Antibody Fv variants against a Bacillaceae helix-turn-helix transcriptional regulator

The target is a helix-turn-helix transcriptional regulator from Bacillaceae, possibly a single domain of it: MRLRLKELLEENGYEQKEIAKELQLSTRAVSELCSGKTKRYPKETLEKIIDKFNITDMNELFEVD

The starting Fv, with heavy (HC) and light (LC) chains each numbered sequentially: VH: QVQLVQSGAEVKKPGSSVKVSCKASGGTSDDDLISWVRQAPGQGLEYLGWIRLNKGTTKYNEKFKGRVTITADKSTSTAYMELSSLRSEDTAVYYCARPSDDPDIGYIRLAYWGQGTMVTVSS VL: DVVMTQSPLSLPVTLGQPASISCRSSQSLVRKYSPADLYWFQQRPGQSPRRLIYKVSNRFSGVPDRFSGSGSGTDFTLKISRVEAEDVGVYYCMQRVNGLATFGQGTKLEIK

All structures and binding outcomes here come from computed models of the complex, not from measurement.

HC p.Asp101Ser has no appreciable effect on predicted binding. The CDR-H3 aspartate forms a salt bridge with target Lys17, whereas the neutral serine only grazes that lysine. This suggests that the ion pair contributes little, as is common when water competes for both charges. The starting design remains the incumbent, meaning the best design so far, on which the next variant is built.

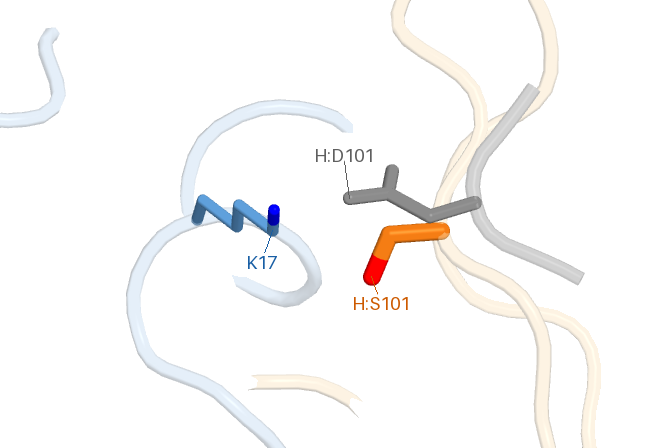
HC p.Asp101Ser beside target Lys17, with the old side chain in gray, the new one in orange and the target in blue. In every panel, a dashed line is a polar contact in that particular model; the discussion ignores those that don't recur across predictions.

For the HC p.Ile108Gly variant, the computed verdict is an improved binder. The CDR-H3 isoleucine has no persistent target contact, and glycine only brushes target Glu18, so direct contacts do not explain the gain. Packing against target Glu15 passes from HC Tyr107 to HC Asp31, which may mean that removing a branched side chain lets the loops settle differently. This variant becomes the incumbent.

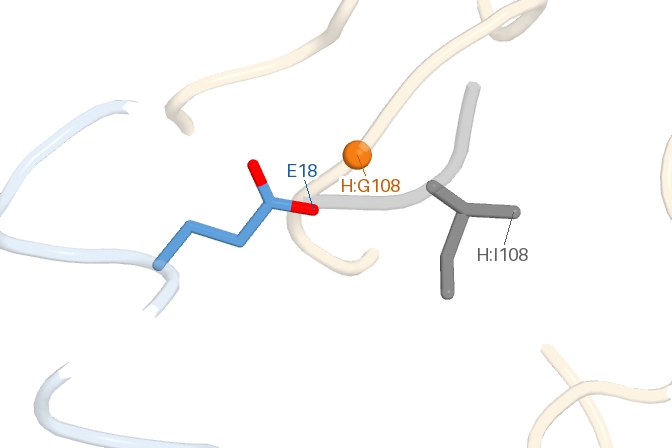
HC p.Ile108Gly beside target Glu18.

As far as binding the target goes, LC p.Tyr39Arg is predicted to be detrimental. Neither residue at this CDR-L1 position makes lasting contact with the target, but salt bridges disappear between LC Asp37 and target Lys52 and between LC Lys55 and target Glu22. The added positive charge may disturb this network indirectly. The incumbent keeps its tyrosine.

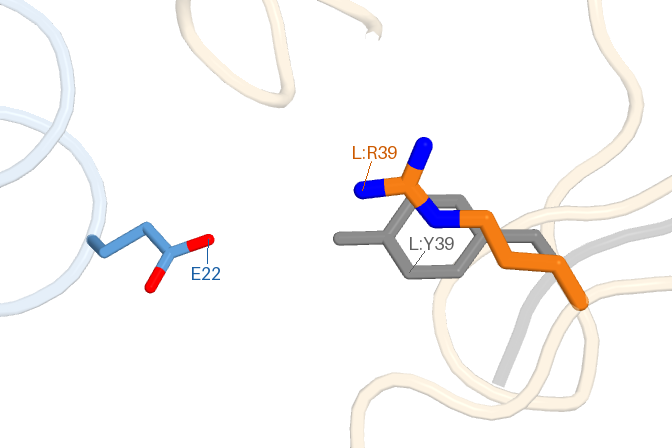
LC p.Tyr39Arg with target Glu22.

After LC p.Tyr33Asn, the binder is expected to hold the target far more loosely than the incumbent does. The CDR-L1 tyrosine lies against Glu47, Lys48 and Asp51 of a target helix, hydrogen-bonding to Glu47 and, through its backbone, to Asp51. With asparagine, the complex cannot be modelled reliably, so the new contacts are unknown. A small amide probably cannot cover the helix as the ring does. The replacement is dropped.

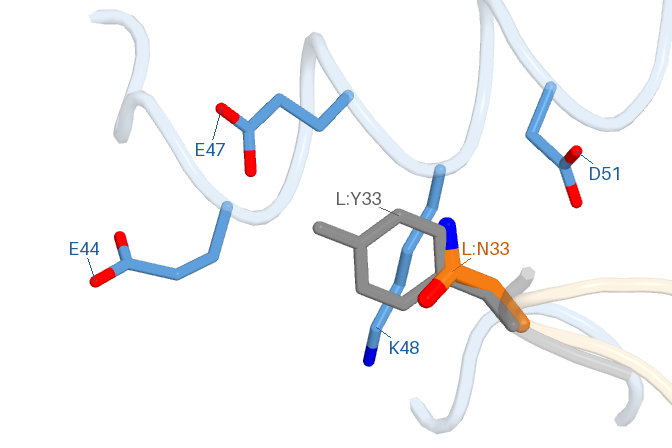
LC p.Tyr33Asn with target Glu44, Glu47, Lys48 and Asp51.

If HC p.Tyr107Glu is engineered in with LC p.Lys32Asn, p.Tyr33Asn and p.Tyr54Asp, the target is predicted to find the binder a much looser partner. HC Tyr107 only skims target Glu18, but the glutamate brings negative charge close to both Glu18 and Glu22 there. LC Asn32 loses the backbone hydrogen bond to target Asp51, and LC Asn33 keeps none of the tyrosine's contacts. LC position 54, in the framework, engages the target in neither form. Repulsion and lost packing are both plausible causes, and the incumbent stands.

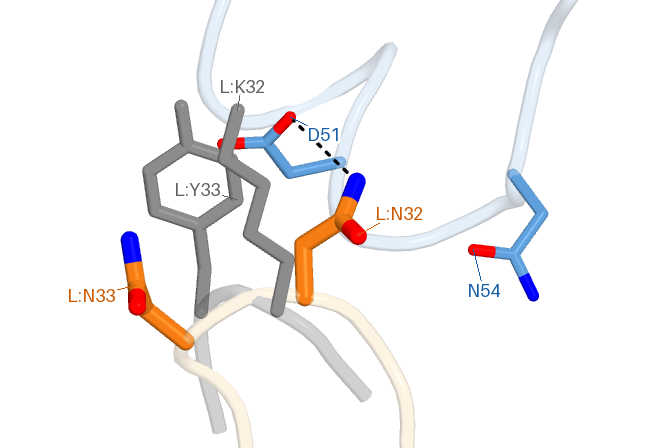
LC p.Tyr33Asn and p.Lys32Asn near target Asp51 and Asn54, with the old binder laid onto the new pose.

LC p.Arg31Lys improves predicted binding. Both CDR-L1 residues rest against target Asp51 and hydrogen-bond to its backbone and to target Asn54. Lysine also reaches the backbone of target Lys52, and elsewhere HC Tyr107 gains packing against target Lys17. The compact ammonium group may fit well among the carbonyls at the end of this target helix. The lysine joins HC Gly108 in the new incumbent.

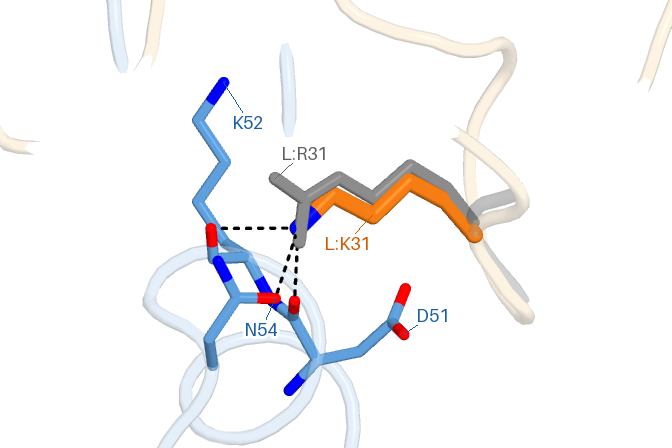
LC p.Arg31Lys with target Asp51, Lys52 and Asn54.

For the HC p.Arg52Tyr variant, the modelled verdict is an equivalent binder. The CDR-H2 arginine hydrogen-bonds to the backbone of target Leu9 and Tyr14 and forms a salt bridge with target Glu15. Tyrosine gives these up and leans on target Glu10, where HC Lys55 also gains packing. The new packing may offset the lost polar contacts. The incumbent retains arginine.

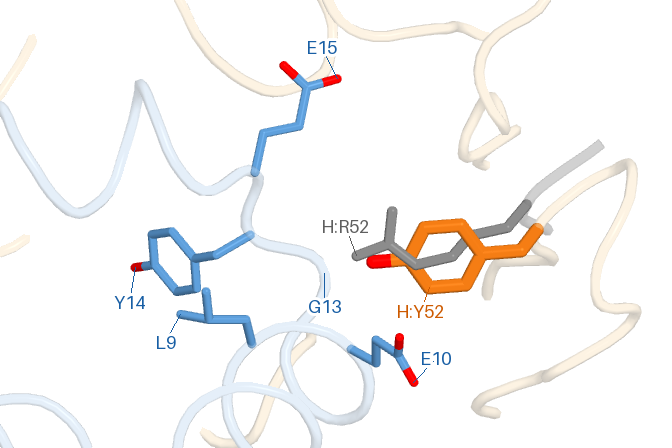
HC p.Arg52Tyr with target Leu9, Glu10, Gly13, Tyr14 and Glu15.

For predicted binding, LC p.Tyr33Asn is strongly detrimental in the LC Lys31 background too. Asparagine keeps the backbone hydrogen bond to target Asp51 but loses the bond to target Glu47 and all the packing along that helix. A salt bridge gained between HC Asp101 and target Lys17 does not compensate. The value of LC position 33 therefore seems to lie in its side chain, and the tyrosine stays.

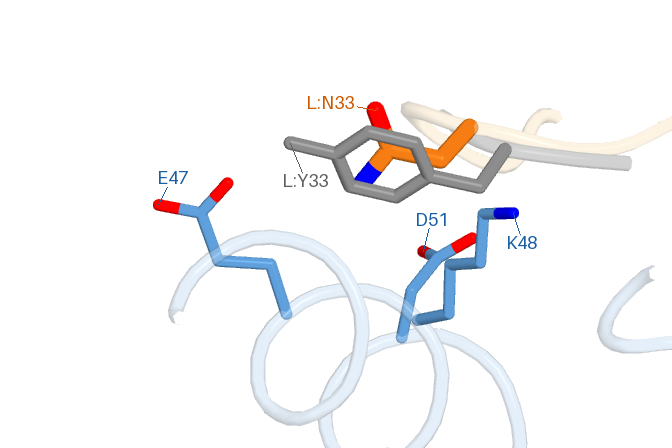
LC p.Tyr33Asn with target Glu47, Lys48 and Asp51.

After HC p.Tyr107Gly together with LC p.Ser34Asp, p.Asp37Arg and p.Gly99Asp, the binder is predicted to grip far more loosely than the incumbent. Beforehand, HC Tyr107 covers target Lys17, Glu18 and Lys21, LC Ser34 grazes target Asp51, LC Asp37 pairs with target Lys52, and the LC Gly99 backbone bonds to target Asn12. No dependable arrangement emerges for the variant. Losing the ring or placing like charges near target Asp51 and Lys52 could be responsible. None of these replacements is kept.

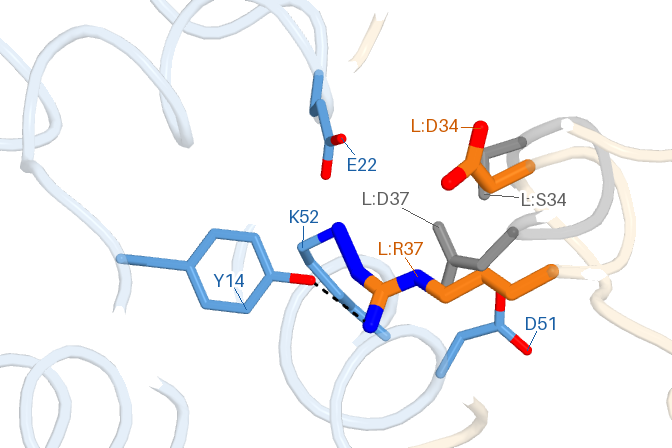
LC p.Asp37Arg and p.Ser34Asp with target Tyr14, Glu22, Asp51 and Lys52.

If HC p.Gly108Arg is introduced, the target is expected to find an essentially unchanged partner. Arginine packs against target Glu18, which glycine hardly reaches, but HC Tyr107 loses its packing against target Lys17 and Glu18. These changes may cancel. Since a long side chain is tolerated, small size alone is unlikely to explain glycine's advantage over isoleucine. Glycine remains in the incumbent.

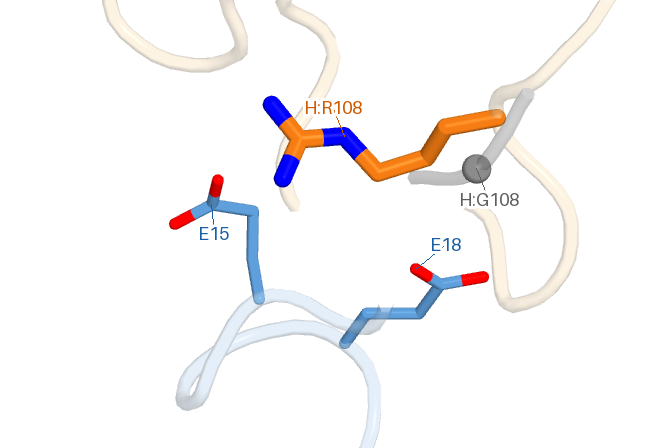
HC p.Gly108Arg with target Glu15 and Glu18.

Combining HC p.Asp30Ile and p.Gly108Met with LC p.Tyr33Phe and p.Asn98Thr greatly weakens predicted binding. The two HC positions have marginal target contact at most, before or after, while LC Thr98 turns a glancing contact with target Asn12 into packing against it and target Phe53. LC Phe33 preserves the ring's packing but, lacking a hydroxyl, loses the hydrogen bond to target Glu47. That loss is a reasonable suspect, although this variant does not isolate it. The incumbent is unchanged.

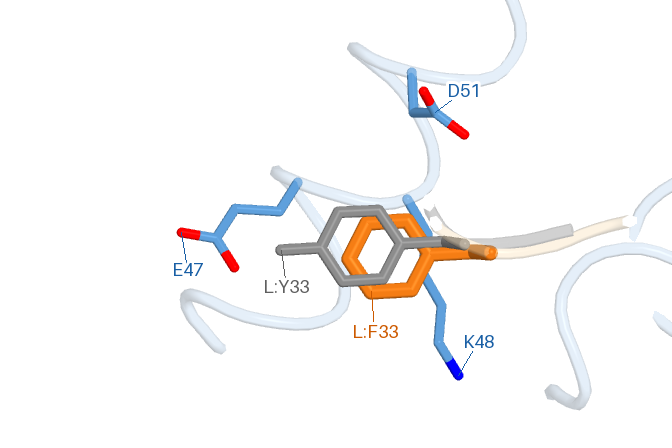
LC p.Tyr33Phe with target Glu47, Lys48 and Asp51.

The predicted verdict on LC p.Tyr33His is an impaired binder. Histidine still lies against target Glu47, Lys48 and Asp51 and keeps the backbone bond, but the hydrogen bond to Glu47 is gone. The penalty is smaller than with asparagine, which suggests that ring packing and the reach of the hydroxyl both contribute. Tyrosine is retained.

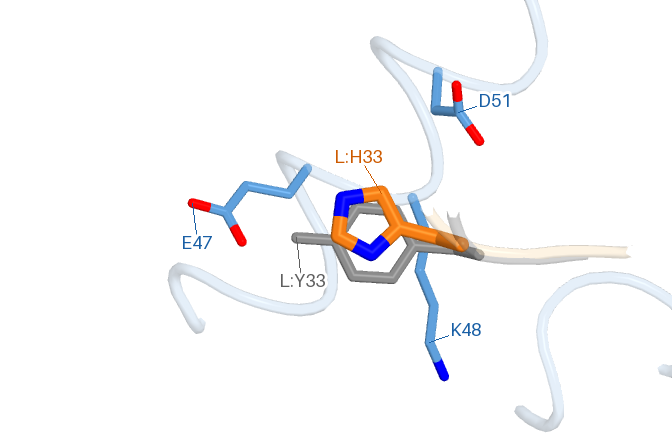
LC p.Tyr33His with target Glu47, Lys48 and Asp51.

Where modelled binding is concerned, LC p.Lys31Asn is detrimental. Asparagine stays against target Asp51 but loses the hydrogen bonds to target Asn54 and to the backbone of target Asp51 and Lys52. New bonds from HC Lys59 to the target Glu11 backbone and from LC Asp37 to target Tyr14 do not make up the difference. The helix end appears to prefer a long, positively charged donor, and the incumbent keeps lysine.

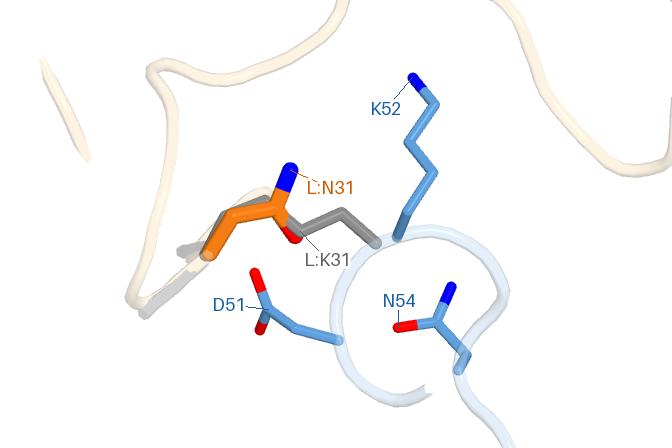
LC p.Lys31Asn with target Asp51, Lys52 and Asn54.

After LC p.Tyr33Lys, the binder's computed hold is far looser than the incumbent's. Lysine forms a salt bridge with target Glu47 and keeps the contacts with target Asp51, but gives up the ring's packing against target Glu47 and Lys48. LC Lys31 also loses its packing against target Asp51. A complementary charge is apparently no substitute for a broad aromatic face here, so the replacement is discarded.

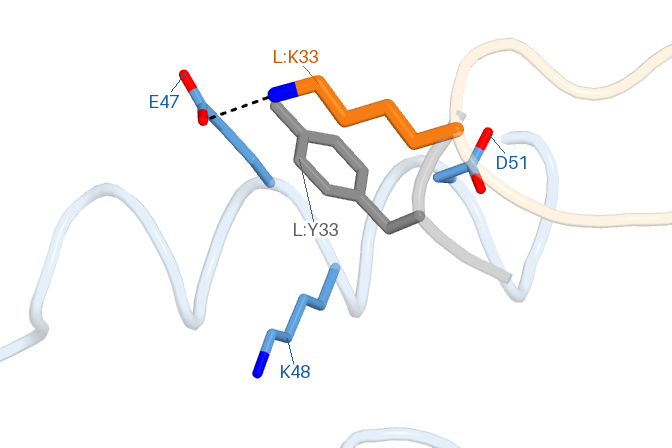
LC p.Tyr33Lys with target Glu47, Lys48 and Asp51.

With LC p.Lys55Tyr built in, the target is predicted to find about as tight a partner as before. The CDR-L2 lysine forms a salt bridge with target Glu22 but sits near the like charge of target Lys52. Tyrosine keeps the packing against that glutamate and hydrogen-bonds to it instead. Relief from repulsion may balance the lost ion pair, though contacts also shift in CDR-H3 and CDR-L3. The incumbent stays as it is.

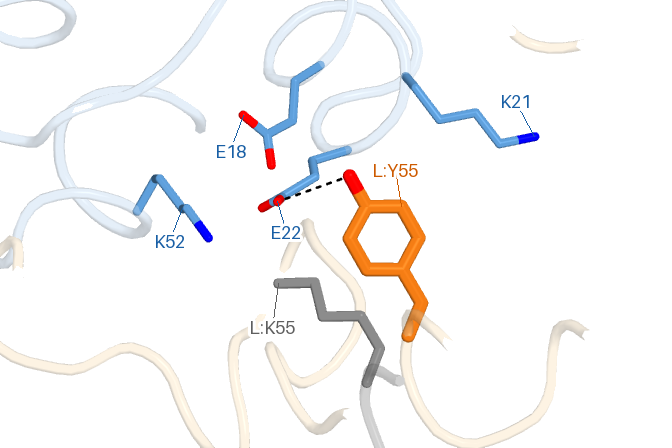
LC p.Lys55Tyr with target Glu18, Lys21, Glu22 and Lys52.

HC p.Thr28Ser and p.Arg109Trp, combined with LC p.Lys32Ser and p.Tyr33Asn, sharply weaken predicted binding. In the incumbent, HC Thr28 has no regular target contact, HC Arg109 hydrogen-bonds to the backbone of target Asn12, and both LC residues bond through their backbones to target Asp51. The variant's placement is too uncertain to give new contacts. LC p.Tyr33Asn carries a large penalty alone, so little can be inferred about the other three. All four are dropped.

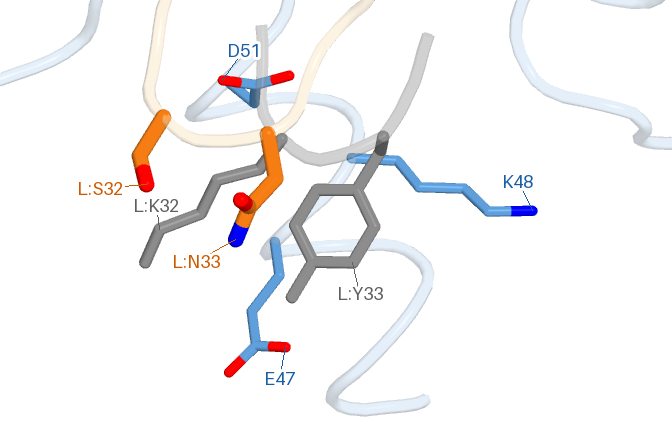
LC p.Tyr33Asn and p.Lys32Ser near target Glu47, Lys48 and Asp51, with the variant laid onto the earlier design's pose.

For the variant joining HC p.Asp101Ser with LC p.Lys31Arg, p.Arg96Ile and p.Val97Leu, the computed verdict is an improved binder. HC Ser101 packs against target Glu15, whereas aspartate only grazes target Lys17. LC Arg31 keeps the bonds to target Asn54 and the Asp51 backbone, but loses the Asp51 packing and the Lys52 backbone bond. In CDR-L3, LC Ile96 gives up a salt bridge with target Glu18 and most contact with target Tyr14, while LC Leu97 just reaches target Asn54.

These local changes do not readily explain the gain. It may come from a shift across the interface: HC Trp50 gains packing against target Asn12, and HC Arg52 engages target Glu10 as HC Lys55 loses its salt bridge there. No single replacement can take the credit, and all four pass into the incumbent.

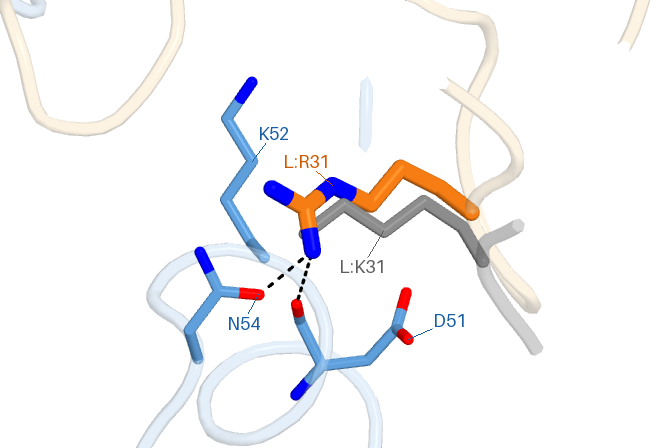
LC p.Lys31Arg with target Asp51, Lys52 and Asn54.

This incumbent is the best design overall: VH: QVQLVQSGAEVKKPGSSVKVSCKASGGTSDDDLISWVRQAPGQGLEYLGWIRLNKGTTKYNEKFKGRVTITADKSTSTAYMELSSLRSEDTAVYYCARPSSDPDIGYGRLAYWGQGTMVTVSS VL: DVVMTQSPLSLPVTLGQPASISCRSSQSLVRKYSPADLYWFQQRPGQSPRRLIYKVSNRFSGVPDRFSGSGSGTDFTLKISRVEAEDVGVYYCMQILNGLATFGQGTKLEIK

It differs from the start by HC p.Asp101Ser and p.Ile108Gly and LC p.Arg96Ile and p.Val97Leu, with LC position 31 back at arginine. Its predicted binding is far better than that of the starting design, and its interface is modelled with moderate confidence.

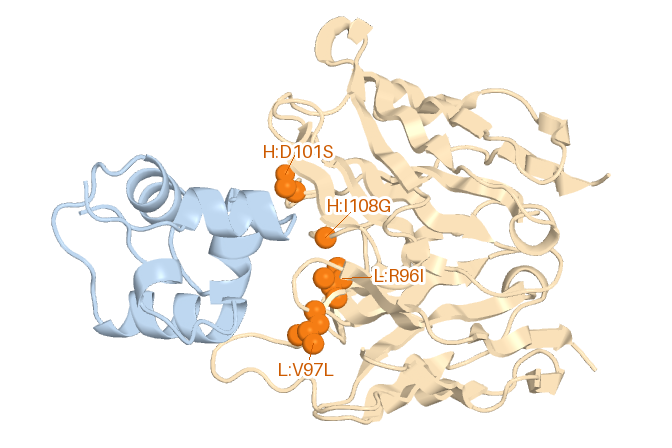
The whole final complex, with the target in pale blue, the binder in pale orange and side chains that differ from the start as orange spheres.

The predictions most clearly favor tyrosine at LC position 33, with a ring to cover target Glu47, Lys48 and Asp51 and a hydroxyl to bond to Glu47. At LC position 31 they favor a long, positive donor for the end of that helix: lysine does better in isolation, though the best design carries arginine. At HC position 108, glycine is preferred to isoleucine, and arginine does about as well as glycine.

Elsewhere in the final model, HC Trp50, Arg52 and Arg109 meet the target stretch from Leu9 to Glu15 with aromatic packing and hydrogen bonds to its backbone. HC Tyr107 covers target Lys17, Glu18 and Lys21, while LC Asp37 and Lys55 pair with target Lys52 and Glu22, respectively. Of these binder residues, only HC Arg52 and LC Lys55 are tested singly, and both tolerate tyrosine.

The predictions disfavor asparagine, lysine or histidine at LC position 33, asparagine at LC position 31 and arginine at LC position 39. More tentatively, they argue against placing acidic side chains near target Glu18, Glu22 and Asp51. Several salt bridges seem replaceable, and gaining one does not make up for losing the contacts of LC Tyr33.